Interviewer: What is the target, and where does the binder sit?

Designer: It is an HPr family phosphocarrier protein from Eubacteriales. A 92-residue minibinder is modelled against a mostly helical site, where leucines lie beside charged side chains. All structures and outcomes here are computed, not measured, with rankings reflecting how a structure prediction model rates each interface.

Interviewer: The target sequence is: MVCQKVKIKNPAGLHLRPAGKLCDEAIKYKSKISFQRGTMITNVKSLLSVLAAGIKYNDEIEFVCEGEDEEEALAGIVLVIQNGLGE

The starting binder is: MSEVFEKFMKKFRKLIKKVKKTLEKEGSDDSRQALRGAEEIMDYVYDYVVNGVELSLPQKEAIVEVLQKVAEKYDPKHAEEMVRMAKKILGL

A model of the two together, with the target as the first chain:
Amino acid sequence: MVCQKVKIKNPAGLHLRPAGKLCDEAIKYKSKISFQRGTMITNVKSLLSVLAAGIKYNDEIEFVCEGEDEEEALAGIVLVIQNGLGE
Amino acid sequence: MSEVFEKFMKKFRKLIKKVKKTLEKEGSDDSRQALRGAEEIMDYVYDYVVNGVELSLPQKEAIVEVLQKVAEKYDPKHAEEMVRMAKKILGL
């Protein structure tokens, strides 16, 4: 299990388009991929769950990857977020 | 199974078919994301109605938001009716 805190810099947060880009990256990996904010745990492979999390600009969330490709999954997730999730 | 739920699912499957046709033509990120969102909506609403799986208010609101955006783009004639049916099904 690997994890990393990431700050979301998308101006409207994880709205439909960046949420979709995040989900598109997550489904490439066999690992379970989630993020946490407080007590909320969100499945990153579910677009509706990501949207329901209500993540806004400057929110810090912790990504957690667990599985055989967990390090690759975390690295891929962090990279697409750093690249702006298509924004 | 309620009459509203059956009517919604029938119209919603037609919406998914329209999104799939657009994806086949364009191959765009927008159409791919629309299809994924629509298929998730179908699964969430089915589980809620048929299997009694609870949905939080934020989940219900996300369903309606995605449904409205996809329906307005891909089946605008029926978008308002589909959204109305979804809200009724979800108790909104």
């Amino acid at each position: 299990m690997v994890c990393q805190k990431v700050k979301i810099k998308n101006p409207a947060g994880l709205h439909l388009r960046p949420a979709g880009k995040l989900c598109d990256e997550a489904i490439k990996y066999k690992s379970k991929i989630s993020f946490q904010r407080g007590t909320m745990i969100t499945n990153v492979k579910s677009l509706l769950s990501v949207l329901a999390a209500g993540i806004k600009y400057n929110d810090e969330i912790e990504f957690v990857c667990e599985g055989e490709d967990e390090e690759e999954a975390l690295a891929g997730i962090v990279l697409v977020i750093q690249n702006g999730l298509g924004e | 199974m309620s009459e509203v739920f059956e009517k919604f699912m029938k119209k919603f499957r037609k919406l998914i078919k329209k999104v799939k046709k657009t994806l086949e033509k364009e191959g765009s990120d927008d159409s791919r994301q629309a299809l994924r969102g629509a298929e998730e909506i179908m699964d969430y609403v089915y589980d809620y109605v048929v299997n009694g799986v609870e949905l939080s208010l934020p989940q219900k609101e996300a369903i309606v938001e995605v449904l409205q955006k996809v329906a307005e783009k891909y089946d605008p004639k029926h978008a308002e009716e589909m959204v109305r049916m979804a809200k009724k099904i979800l108790g909104l």

How do they meet?

Designer: On binder helix 2, D29, D30 and R36 form salt bridges with target K21, R17 and D24, respectively, while E40, I41 and Y44 meet the target stretch from S46 to S49. Binder helix 3 lies against target L16, L48, L51 and A52. Each variant is built on and compared with the parent sequence, meaning the best design so far.

Interviewer: What does G37I+I63W do to the binder?

Designer: It ranks worse. G37 on helix 2 only grazes target L47, as I63 on helix 3 does target L48. The variant has no reliable placement, so crowding by either larger side chain is only a guess.

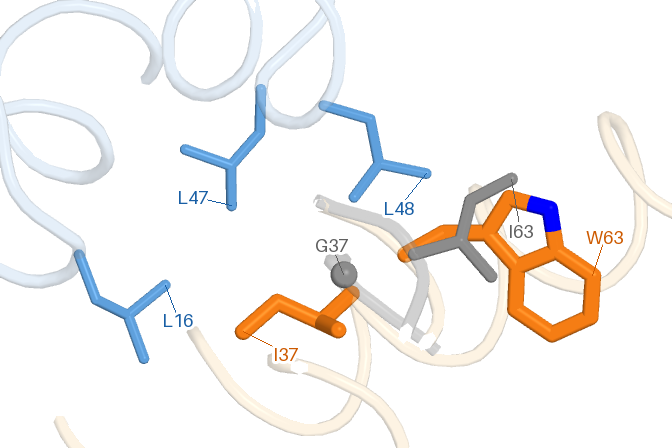
G37I+I63W near target L16, L47 and L48, with old side chains gray, new ones orange and target residues blue. Throughout, dashed lines are the polar contacts of just the one model drawn; the text follows the consensus of the predictions, so the two can differ.

Interviewer: And A62V, on helix 3?

Designer: The ranking is essentially unchanged, so alanine stays. Valine extends the contact from target L51 to L48 and A52, and binder R36 gains contacts too, but binder P58 loses its packing against target A52. These shifts may offset each other.

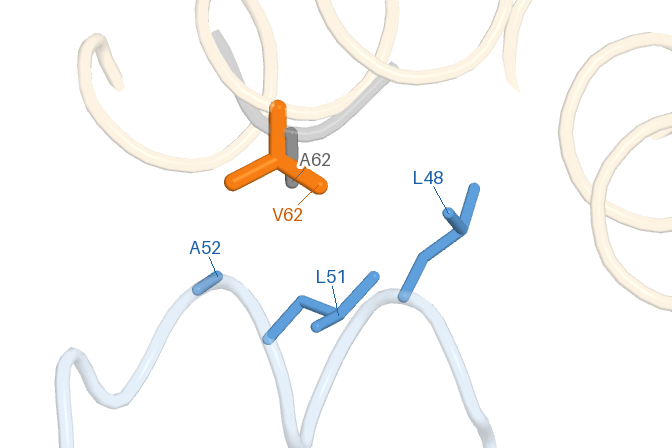
A62V beside target L48, L51 and A52.

Interviewer: How about D30I+E40Q, on helix 2?

Designer: That is a predicted loss. In the parent sequence, D30 pairs with target R17, and E40 hydrogen-bonds to target S46 and the backbone of L47 and L48. Both mutations remove a negative charge, and with the new pose uncertain, either could be responsible.

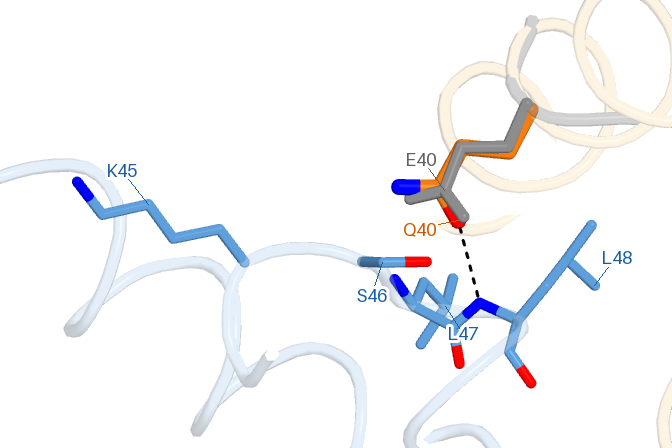
E40Q with target K45, S46, L47 and L48.

Interviewer: What happens with P58W?

Designer: It is predicted to destabilize the complex. The helix 3 proline rests against target A52. The variant cannot be placed with confidence, perhaps because tryptophan is too bulky for that spot.

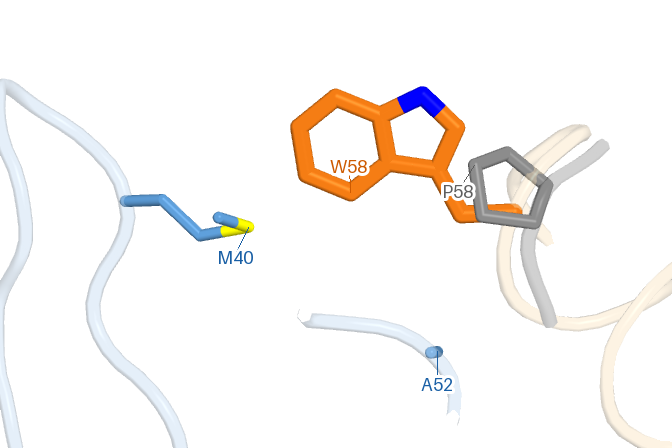
P58W near target M40 and A52.

Interviewer: And E40K?

Designer: It ranks worse, with no dependable pose. Backbone NH groups, like those of target L47 and L48, need a hydrogen-bond acceptor. Glutamate's side chain supplies one and lysine's cannot, which plausibly explains the loss.

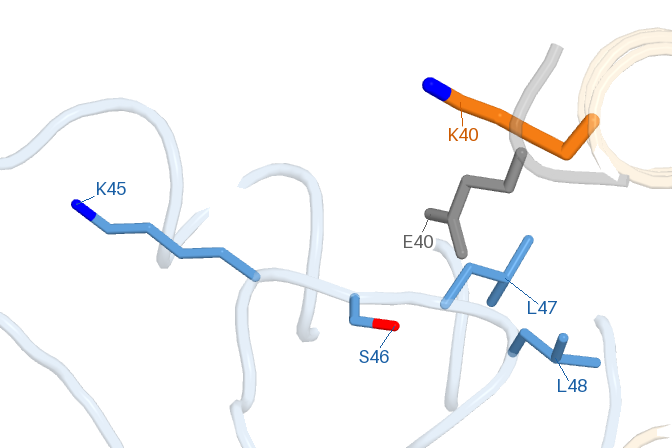
E40K beside target K45 through L48.

Interviewer: What about V66W, on helix 3?

Designer: It is computed to be unfavorable. Valine sits against target L48, a compact hydrophobic pairing. The much larger indole ring may not fit there, though the variant's placement is too uncertain to show a clash.

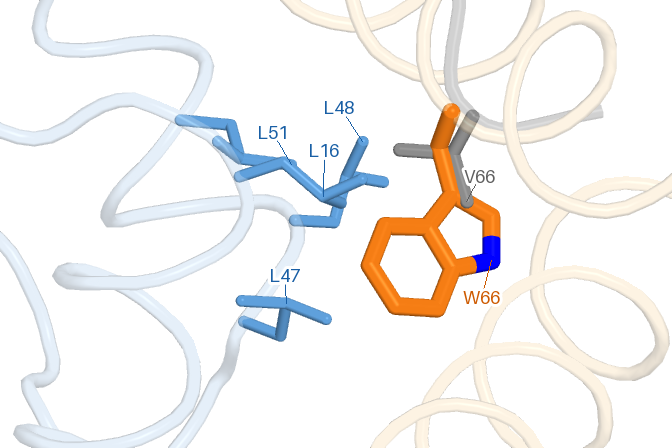
V66W with target L16, L47, L48 and L51.

Interviewer: How does F12L+Q59E fare?

Designer: It is a predicted gain and becomes the parent sequence. Position 12 on helix 1 has no lasting target contact with either side chain, and position 59 on helix 3 only brushes target A52 before and after. The contacts don't explain the gain, and neither mutation can be credited alone.

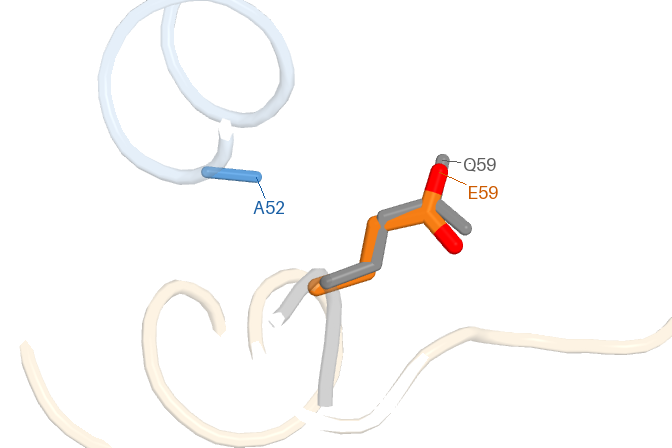
Q59E next to target A52.

Interviewer: With those carried forward, what does E40N do?

Designer: It ranks far worse. Asparagine can accept hydrogen bonds, but it is shorter than glutamate and has no charge. It may be unable to reach target S46 and the neighboring backbone as glutamate does. That is an inference, since the model settles on no clear arrangement.

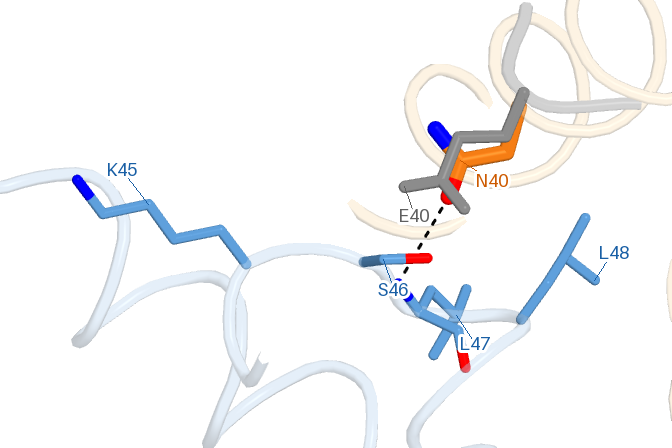
E40N near target K45, S46, L47 and L48.

Interviewer: And R32H, on helix 2?

Designer: The predicted effect is neutral, and arginine is kept. In this parent sequence R32 only skims target D24, and histidine makes no persistent contact, so there seems to be little to lose.

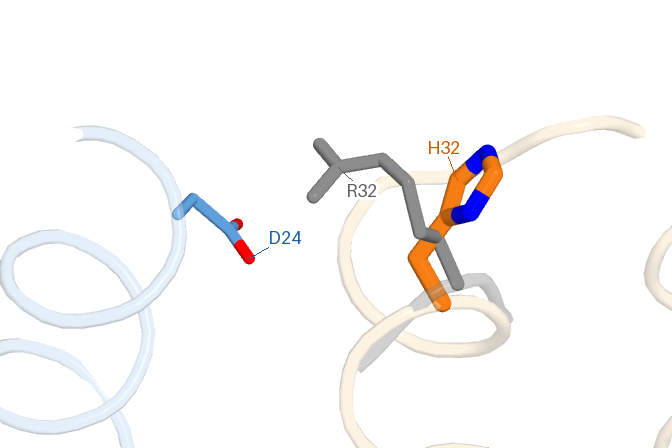
R32H with target D24.

Interviewer: What comes of D30E+P58W?

Designer: A large predicted loss. Beforehand, D30 has only a marginal contact with target R17, and P58 lies against target A52; afterward, the pose is unreliable. P58W is already unfavorable alone in the starting binder, making it a suspect, but the longer acid at position 30 may contribute.

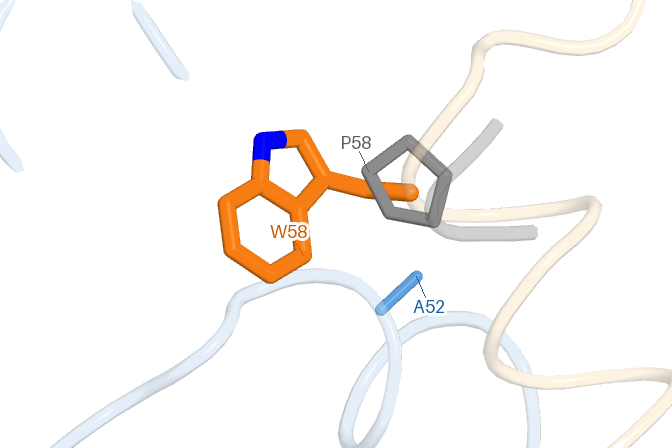
P58W beside target A52.

Interviewer: How does A62I compare?

Designer: It is predicted to destabilize the complex greatly. Alanine here lightly touches target L48, L51 and A52. Isoleucine presses against L51, but binder P58 loses its packing with target A52, as does binder K69 with target L16. Since valine is tolerated in the starting binder, isoleucine may exceed the available room and shift helix 3.

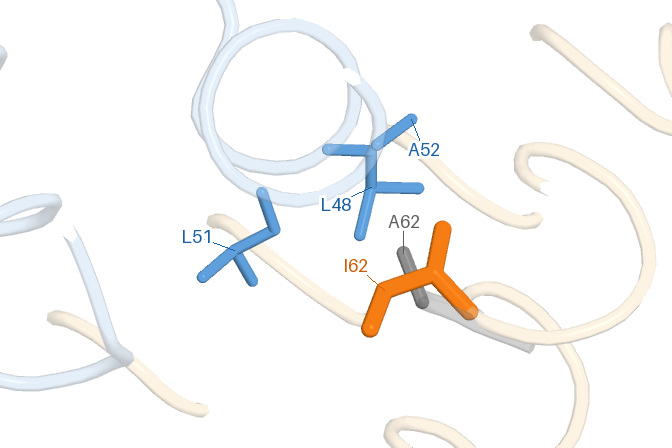
A62I among target L48, L51 and A52.

Interviewer: And E65W+K69F, farther along that helix?

Designer: It ranks about level, so the parent sequence stands. Tryptophan lies against target L16, which E65 only grazes, and phenylalanine takes over lysine's contact with the same leucine. Binder R36 and A62 gain contacts, while binder Y44 loses its hydrogen bond to target S49. Extra hydrophobic contact does not guarantee a better ranking.

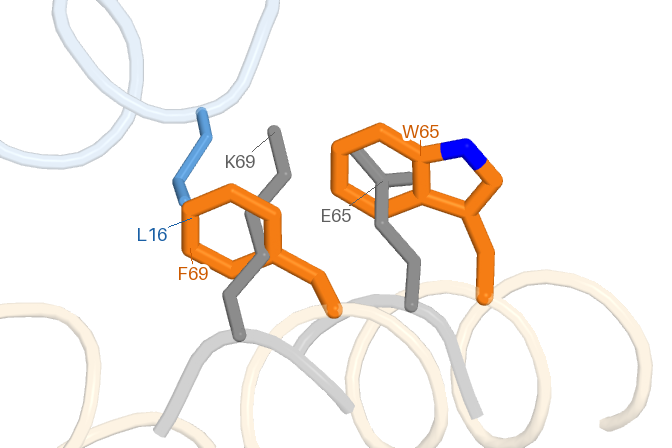
E65W+K69F around target L16.

Interviewer: What about R36Y+V66W?

Designer: That pair is computed to be highly unfavorable. In the parent sequence, R36 on helix 2 leans on target C23 and I27, and V66 meets target L48. The variant's contacts cannot be read with confidence. V66W has already ranked worse alone, so tyrosine's share of the loss is unclear.

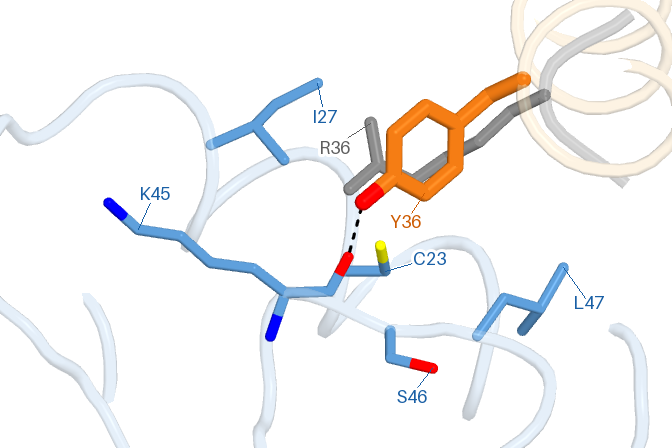
R36Y with target C23, I27, K45, S46 and L47.

Interviewer: And E40Y?

Designer: It ranks far worse, and no trustworthy pose emerges. A bulky ring with a neutral hydroxyl probably cannot reproduce the carboxylate's hydrogen bonds to target S46 and the backbone of L47 and L48.

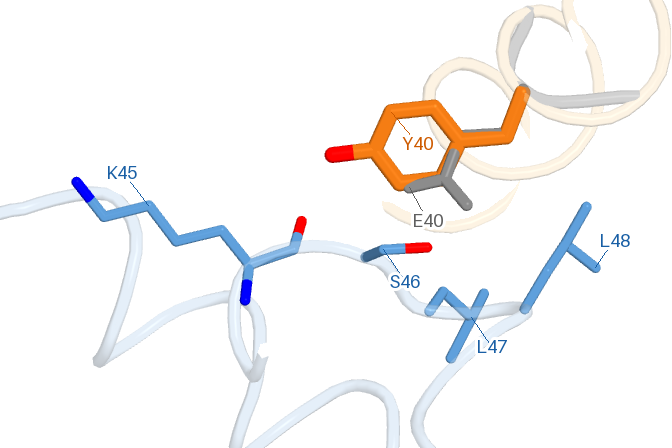
E40Y laid onto the parent sequence's pose, beside target K45 through L48.

Interviewer: What does Q33I do, on helix 2?

Designer: It is predicted to stabilize the complex and joins the parent sequence. Glutamine rests on target G20; isoleucine keeps that contact and adds target L16. Glycine has no side chain, so a branched hydrophobic residue may cover it and the nearby leucine well. Binder D29 also gains packing against target K21, and binder R36 against target L47.

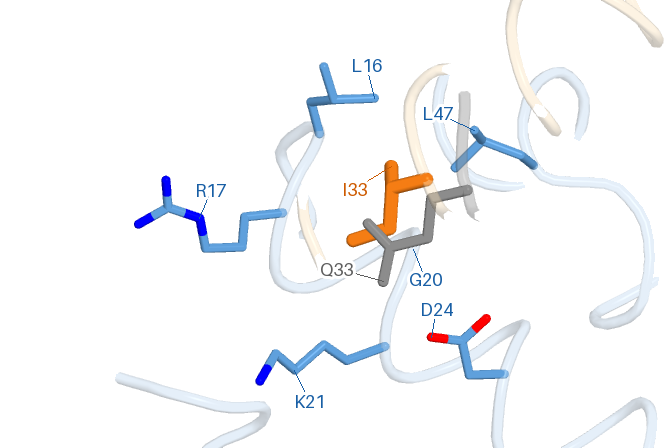
Q33I with target L16, R17, G20, K21, D24 and L47.

Interviewer: How about R36F?

Designer: That gives a predicted loss. Phenylalanine preserves arginine's packing against target C23 and L47 but cannot form its salt bridge with target D24, a likely cause. Elsewhere, binder I41 gains packing with target L48, and binder E40 loses packing with target L47.

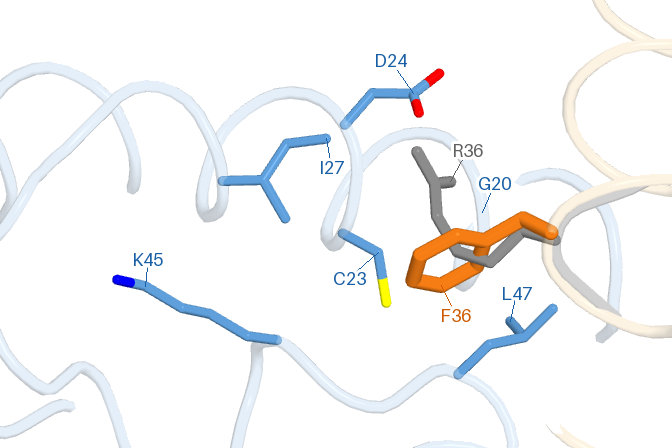
R36F near target G20, C23, D24, I27, K45 and L47.

Interviewer: And R32Y+G37L?

Designer: It ranks much worse. R32 now forms a salt bridge with target D24, which tyrosine merely brushes. Leucine reaches target L16 and L47, where glycine hardly meets L47, but binder D29 and R36 lose the packing they gained with Q33I. The missing charge pair, added bulk at position 37, or both could be responsible.

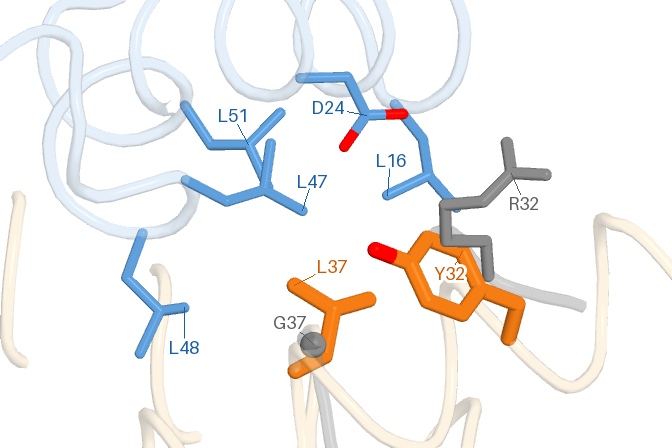
R32Y+G37L with target L16, D24, L47, L48 and L51.

Interviewer: What happens with Y44F, on helix 2?

Designer: It is computed to be favorable and is carried forward. Removing the hydroxyl gives up hydrogen bonds to target S46 and S49, but the ring stays on target L48, and binder I41 now packs there too. Those bonds may not repay the cost of taking the hydroxyl out of water, or the plain ring may allow a closer fit.

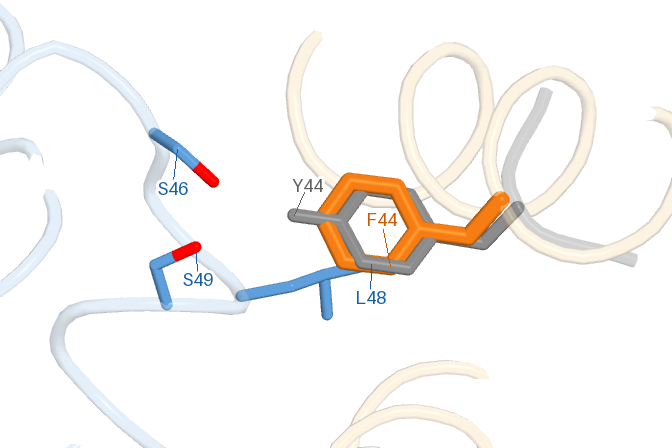
Y44F beside target S46, L48 and S49.

Interviewer: And D30W+E40M?

Designer: The predicted loss is large. Tryptophan trades the salt bridge with target R17 for contact with target L16. Methionine still lies against target S46, L47 and L48 but makes none of glutamate's hydrogen bonds, and binder R36 loses its packing with target C23. Packing seems a poor substitute for these polar contacts, though the two mutations' effects cannot be separated.

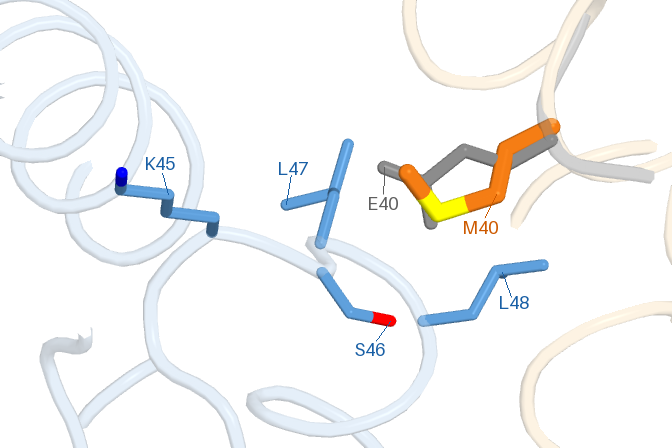
E40M with target K45, S46, L47 and L48.

Interviewer: Which design ranks best overall?

Designer: The one carrying F12L+Q33I+Y44F+Q59E. It ranks far better than the start, and its interface is predicted with confidence.

Its sequence is: MSEVFEKFMKKLRKLIKKVKKTLEKEGSDDSRIALRGAEEIMDFVYDYVVNGVELSLPEKEAIVEVLQKVAEKYDPKHAEEMVRMAKKILGL

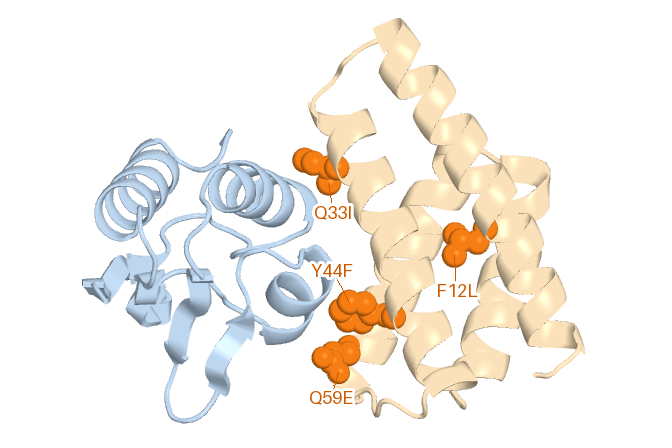
The final complex, with the target pale blue, the binder pale orange and the side chains that differ from the start as orange spheres.

Interviewer: So what does this target want from a binder?

Designer: The predictions favor glutamate at binder position 40, hydrogen-bonded to target S46 and the backbone of L47 and L48. Every variant replacing it ranks worse. The best design also keeps complementary charges along helix 2: D29 and D30 facing target K21 and R17, and R32 and R36 facing target D24. Of those, R36 has the clearest support from a single mutation.

Against the nonpolar patches, the predictions favor isoleucine at binder position 33, over target L16 and G20, and phenylalanine at position 44, joining binder I41 and V66 around target L48. Binder L12 and E59 are supported only as a pair.

On helix 3, compact side chains are preferred at P58, A62 and V66, so avoid tryptophan at 58 or 66 and isoleucine at 62. Be wary of enlarging binder G37, although that evidence comes only from paired mutations, and of trading a salt bridge for hydrophobic bulk.